# A minibinder interface on an HTH gntR-type domain

The surface that the binder covers on its target, an HTH gntR-type domain-containing protein from Bacteroidales, is largely helical. It combines a small nonpolar patch with polar and charged side chains.

Target sequence: MQFKENQTIYLQIAERISDEILLGHYAIGSRIPSVREYAALVEVNANTVMRSYEFLQTQSIIFNKRGIGFFVSPDAKIKIKSYRRNEFLKNELQRFFIQIYTLNISMEEIDLMYKQFIDKLNSKTSNAQL

Starting minibinder, 77 residues: GAGEEAEDRELALLGGYFTQARGIVQAFQAAPDDPGRQRRLRRRFLRLFARASRALPNNVGMRRTFEDYLAILDAAQ

Predicted structure:
């Protein structure tokens, strides 16, 4: 069986914590669980969670108050969205461009499909209007 | 008990090394036009990495995190 790298696991945990912040499970400025508490919640080694918390601190999504715990940064939601946007544009979008280029799919076709997708989303959530 | 206290001491030590490593990387990135300072900060980082590796020789996650930071220092402009 091929083993997945530990760095993908700690990034998945960091992404889960980021989602919990975006969804309001952890409010801006609030305390989040300790490394040991979170490791117990997700049933993962505490060292892996510590690595996840270090990554989130590097991204300024959380910060540590020595002797007190870890807290959600004031601009955490902006930082999460910015990080995710940059990762998408640098990686996923480039893979997408390679695919549409090699499959001979025009940008005109993509634009039409995107507009249709947006129209579907708007029709599902729109209120009645004149 | 004793197992929990040993894990807590290891996590605290790891947190201290990460705090120091992150501080060096941040200082390095804040000095893009000072290659002399950048060289001194990289040297300080490597000494910290060596010290952390001696203190926690079996902590693979720590070693990989330090290697990720070192890659940032080596790729910097």
């Amino acid at each position: 069986m091929q083993f997945k790298e530990n760095q993908t696991i700690y990034l998945q945990i960091a992404e889960r914590i980021s989602d919990e912040i975006l969804l309001g499970h952890y409010a801006i400025g609030s305390r989040i669980p300790s490394v040991r508490e979170y490791a117990a919640l997700v049933e993962v080694n505490a060292n892996t969670v510590m690595r996840s918390y270090e990554f989130l601190q590097t991204q300024s999504i959380i910060f540590n108050k020595r002797g007190i715990g870890f807290f959600v940064s004031p601009d955490a939601k902006i930082k999460i969205k910015s990080y995710r946007r940059n990762e998408f544009l640098k990686n996923e979008l480039q893979r997408f461009f390679i695919q549409i280029y090699t499959l001979n799919i025009s940008m005109e076709e993509i634009d039409l499909m995107y507009k249709q997708f947006i129209d579907k989303l708007n029709s599902k959530t729109s209120n009645a209007q004149l | 008990g004793a197992g929990e206290e040993a894990e807590d001491r290891e996590l605290a030590l790891l947190g201290g090394y990460f705090t120091q490593a992150r501080g060096i990387v941040q200082a390095f990135q804040a000095a893009p036009d000072d290659p002399g300072r950048q060289r001194r900060l990289r040297r300080r980082f490597l000494r910290l990495f060596a010290r952390a590796s001696r203190a926690l020789p079996n902590n693979v996650g720590m070693r990989r995190t330090f290697e990720d930071y070192l890659a940032i220092l080596d790729a910097a402009q």

Binder helix 1 lays L11, L14 and F18 across the patch formed by target V35, A46 and M50, with salt bridges to target R36 and E54 on either side. Binder helix 3 meets target R51, E54 and T58.

Every structure and binding outcome here comes from computation rather than experiment. Each candidate is made from, and compared with, the best design so far, called the baseline. All replacements are in the binder.

## Helix 3 and the preceding loop

The first candidate, Y69→F, alters a tyrosine that hydrogen-bonds to target E54 and T58 and rests against E54. It is expected to reduce affinity. No reliable binding arrangement emerges, but since phenylalanine lacks only the hydroxyl, the loss of that polar group is the likely cause.

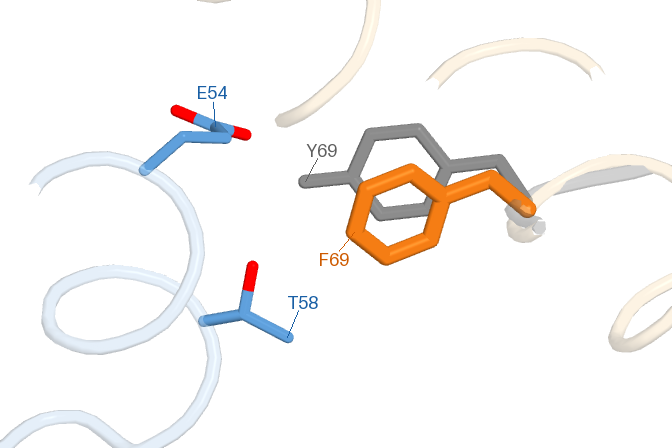
Y69→F overlaid on the earlier design's pose, with the old side chain in gray, the new one in orange, and target E54 and T58 in blue. Throughout, dashed lines are the polar contacts of just the one model drawn; a bond that most other predictions lack is treated as absent in the text.

R64→E reverses the charge of an arginine that lies against target R51, itself positive. The predicted effect is positive, and this candidate becomes the baseline. The glutamate keeps the contact and forms a salt bridge with R51, probably turning repulsion into attraction.

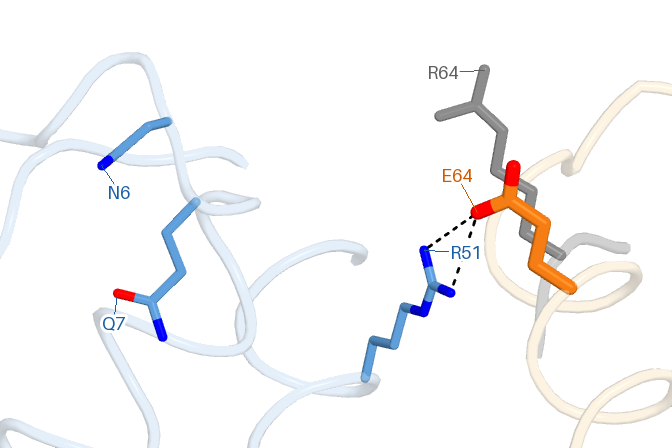
R64→E with target N6, Q7 and R51.

Y69→S shortens the tyrosine, which now both contacts and hydrogen-bonds to target E54 and T58. This candidate comes out far behind in the prediction. The binder cannot be placed with confidence; serine retains a hydroxyl, but presumably lacks the reach and packing surface of the ring.

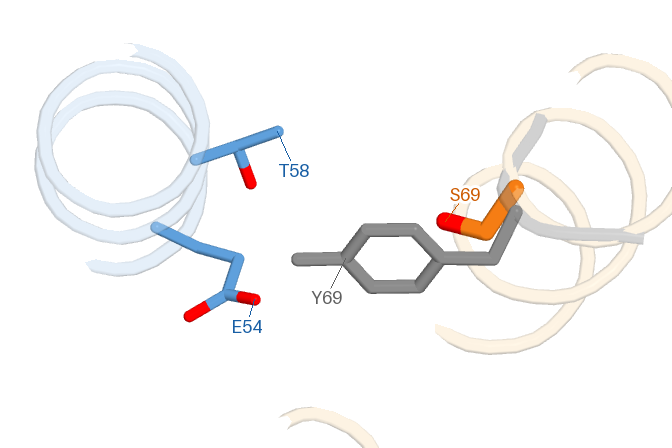
Y69→S overlaid on the earlier pose, beside target E54 and T58.

In the binder's loop, N58→D changes a residue with no consistent target contact. Predicted affinity is essentially unchanged, and the baseline stands. The aspartate also finds no partner, which may be why its charge matters little.

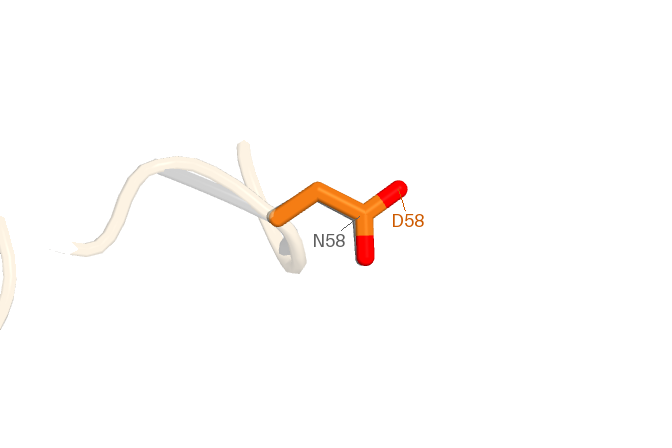
N58→D, with no target residue near enough to draw.

## Side chains along both contact helices

E10→T replaces a helix 1 glutamate that only grazes target N47. The calculation disfavors it. Threonine grazes N47 too, so the contacts do not explain the difference.

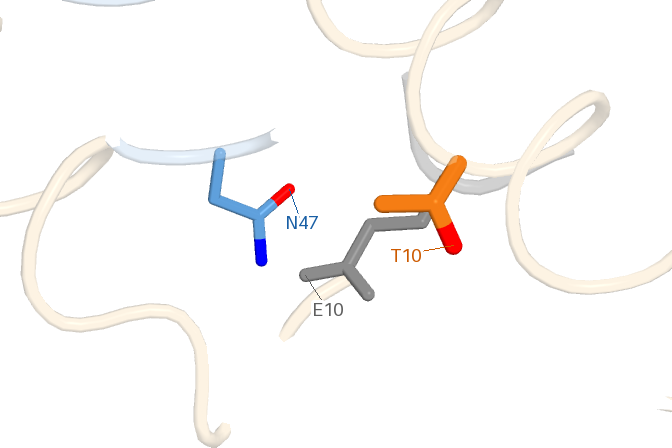
E10→T beside target N47.

L11→Q + R22→K alters a leucine lying against target A46 and N47, along with an arginine that forms a salt bridge with target E54 and a hydrogen bond with Q57. The pair is expected to reduce affinity sharply. The modelled complex is uncertain. Glutamine may be too polar for the leucine's site, and lysine may not span both of arginine's partners, but their effects cannot be separated.

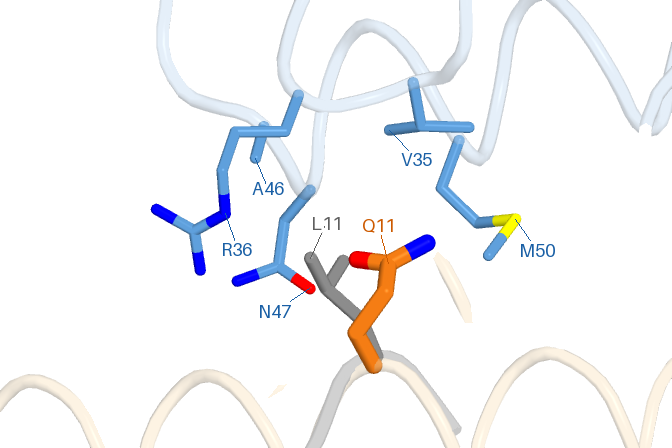
L11→Q overlaid on the earlier pose, among target V35, R36, A46, N47 and M50.

E64→Y puts an aromatic ring in place of the glutamate paired with target R51. The predicted effect is strongly negative, and no dependable pose results. Tyrosine cannot form the salt bridge, which suggests that the earlier gain at binder position 64 involves the negative charge itself, beyond the removal of arginine.

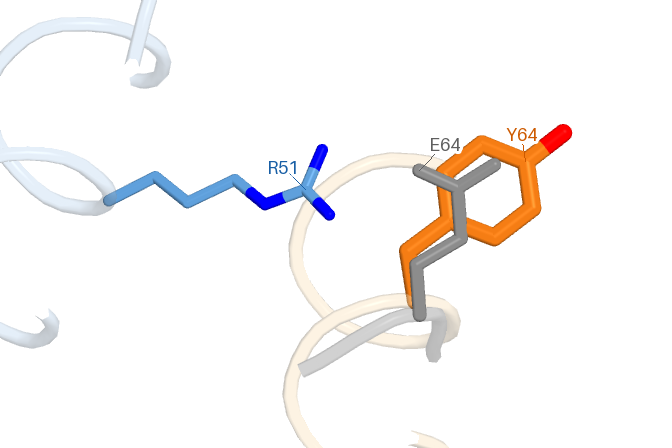
E64→Y beside target R51.

E4→Q + L11→M neutralizes a glutamate paired with target R36 and exchanges the leucine next to target A46 and N47. The calculation strongly disfavors this candidate and leaves its placement unresolved. The lost charge, a poorer fit of unbranched methionine, or both could be responsible.

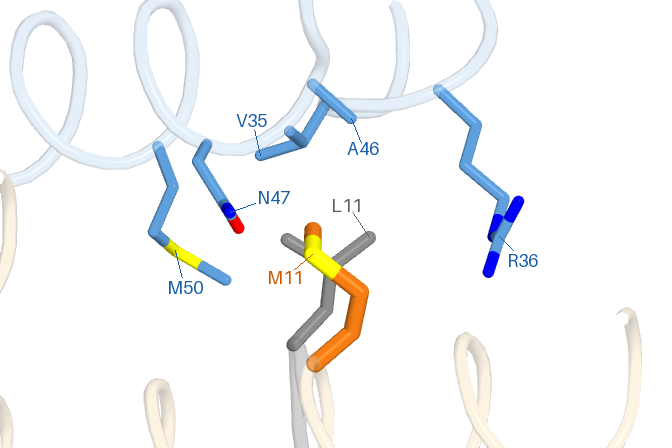
L11→M among target V35, R36, A46, N47 and M50.

D8→L + Y69→F changes another salt-bridge partner of target R36, together with the tyrosine bonded to target E54 and T58. In the prediction, the pair falls far behind, without a trustworthy pose. Y69→F is disfavored alone on an earlier baseline, and losing the aspartate's charge plausibly adds to the cost.

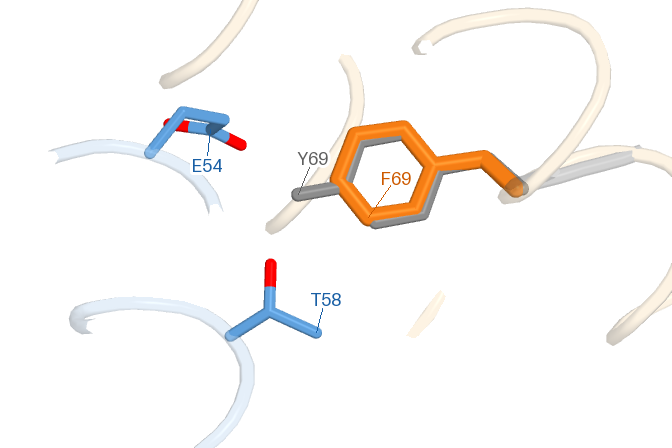
Y69→F overlaid on the earlier pose, with target E54 and T58.

Y69→Q substitutes a flexible amide for the ring and hydroxyl that meet target E54 and T58. A large reduction in affinity is expected. Although the new contacts are uncertain, the results for phenylalanine, serine and glutamine together suggest that this site needs both a ring and a polar tip.

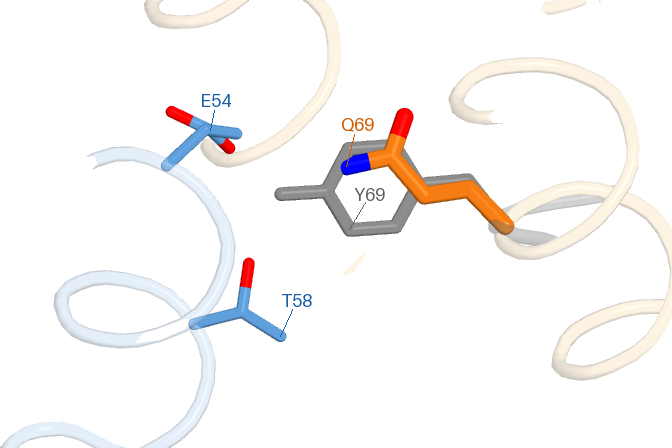
Y69→Q beside target E54 and T58.

D8→H + E10→N removes two acids, the first paired with target R36 and the second just brushing target N47. Their predicted effect is strongly negative, with no well-defined complex. Loss of the R36 salt bridge is a reasonable explanation, although D8 is never replaced alone.

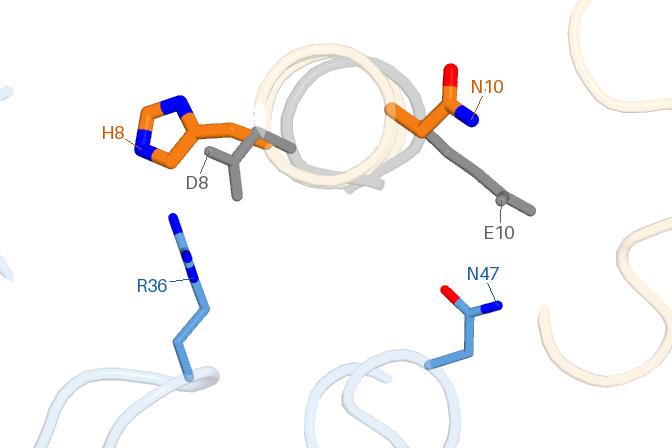
D8→H + E10→N with target R36 and N47.

## The rim, from the target loop to target N47

The baseline still differs from the start only by R64→E. T19→D adds an acid at a helix 1 position that has no lasting target contact. It is favored by the calculation and carried forward. The aspartate makes only marginal contact with target N64; attraction to nearby target R66 may help, but the contacts do not establish this.

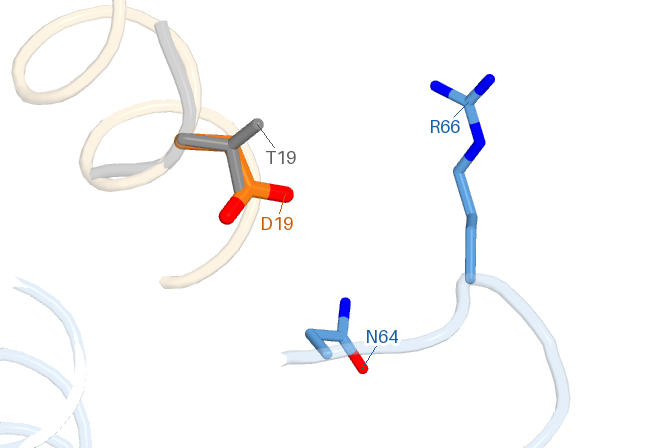
T19→D with target N64 and R66.

G16→E + G61→E replaces a helix 1 glycine without a steady partner and a helix 3 glycine that skims target R51. The pair is expected to enhance affinity, and both replacements enter the baseline. Binder E16 just reaches target R66, while E61 settles against target N47, T48 and R51, with a hydrogen bond to T48 and a salt bridge to R51. Elsewhere, binder L14 gains contact with target N47, and binder R22 with target T58; binder E4 loses its salt bridge to R36, and Y69 its hydrogen bond to T58. The interactions of E61 offer a plausible explanation, but neither replacement is tested alone.

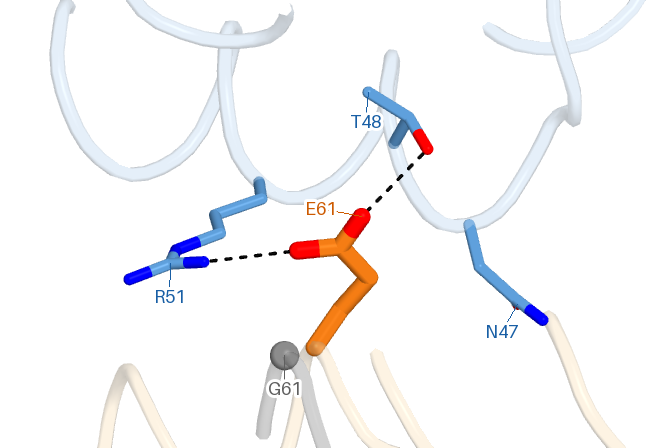
G61→E with target N47, T48 and R51.

E10→N, now on its own, neutralizes the glutamate at the edge of target N47. It comes out about level in the prediction and is not retained. Asparagine makes no steady contact. This tolerance points toward D8→H as the costlier part of the earlier pair, though the baseline has since changed.

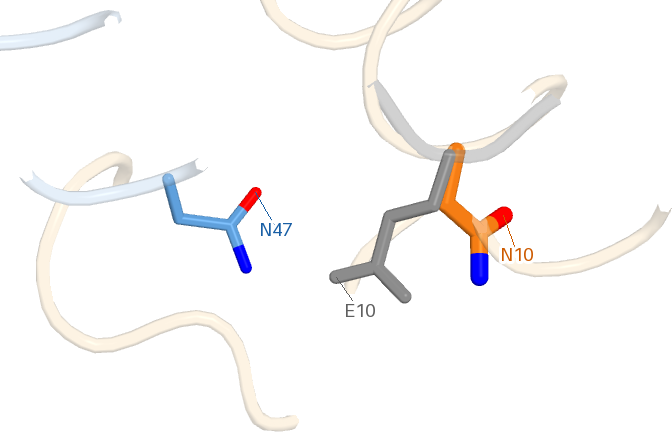
E10→N beside target N47.

E10→D shortens the same glutamate, which lightly touches target N47, while keeping its charge. The predicted effect is neutral, so the baseline stays. Aspartate has no stable partner either. Position 10 appears peripheral, leaving the earlier threonine result unexplained.

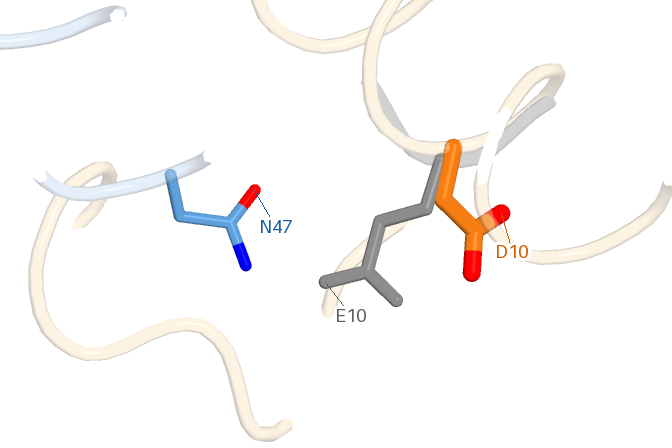
E10→D beside target N47.

E61→W exchanges the glutamate that engages target N47, T48 and R51 for a large aromatic residue. This replacement is strongly disfavored by the calculation. Tryptophan lies against target N45 and N47 and still hydrogen-bonds to T48, but loses the R51 salt bridge. Binder E64 gains packing against R51, while binder L11 and L14 lose contact with target V35 and N47, respectively. The missing charge probably matters, and the added bulk may also disturb the seating of helix 1.

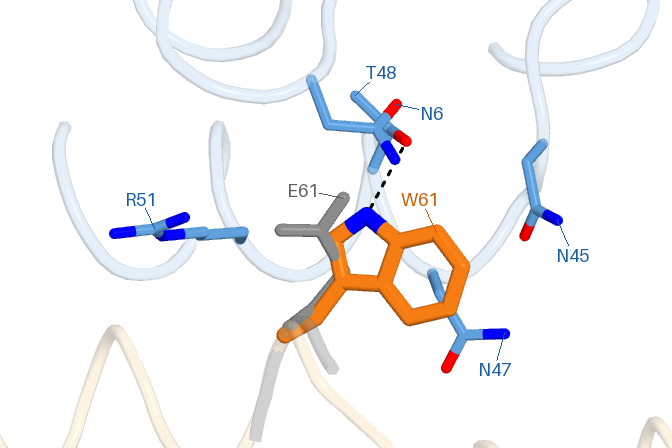
E61→W with target N6, N45, N47, T48 and R51.

## The whole interface

The best design carries G16→E + T19→D + G61→E + R64→E. It comes out far ahead of the start in the prediction, and its interface is modelled with confidence.

Final sequence: GAGEEAEDRELALLGEYFDQARGIVQAFQAAPDDPGRQRRLRRRFLRLFARASRALPNNVEMRETFEDYLAILDAAQ

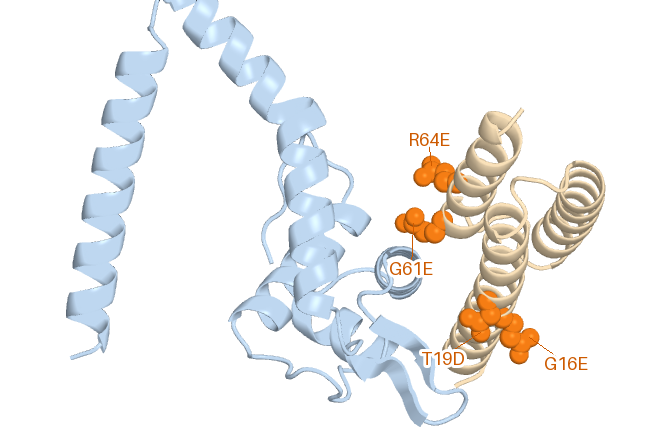
The final complex, with the target in pale blue, the binder in pale orange, and side chains that differ from the start as orange spheres.

The predictions favor a binder that surrounds target R51 with acidic and polar groups: salt bridges from binder E61, E64 and D68, and a hydrogen bond from T65. They disfavor arginine or tyrosine at binder position 64 and tryptophan at 61. At binder position 69, tyrosine is preferred to phenylalanine, serine and glutamine, probably because it both packs against target E54 and T58 and hydrogen-bonds to E54.

On helix 1, the favored design covers the patch around target M50 with nonpolar L11, L14 and F18. These are flanked by an acid at binder position 8 for target R36 and an arginine at 22 for target E54 and Q57. Candidates that replace D8, L11 or R22 all fall far behind in the prediction, so these residues are best retained, although that evidence comes only from paired replacements; L14 and F18 are untested. Near the target's R66 loop, the calculation favors aspartate at binder position 19 and accommodates glutamate at 16 when introduced alongside E61.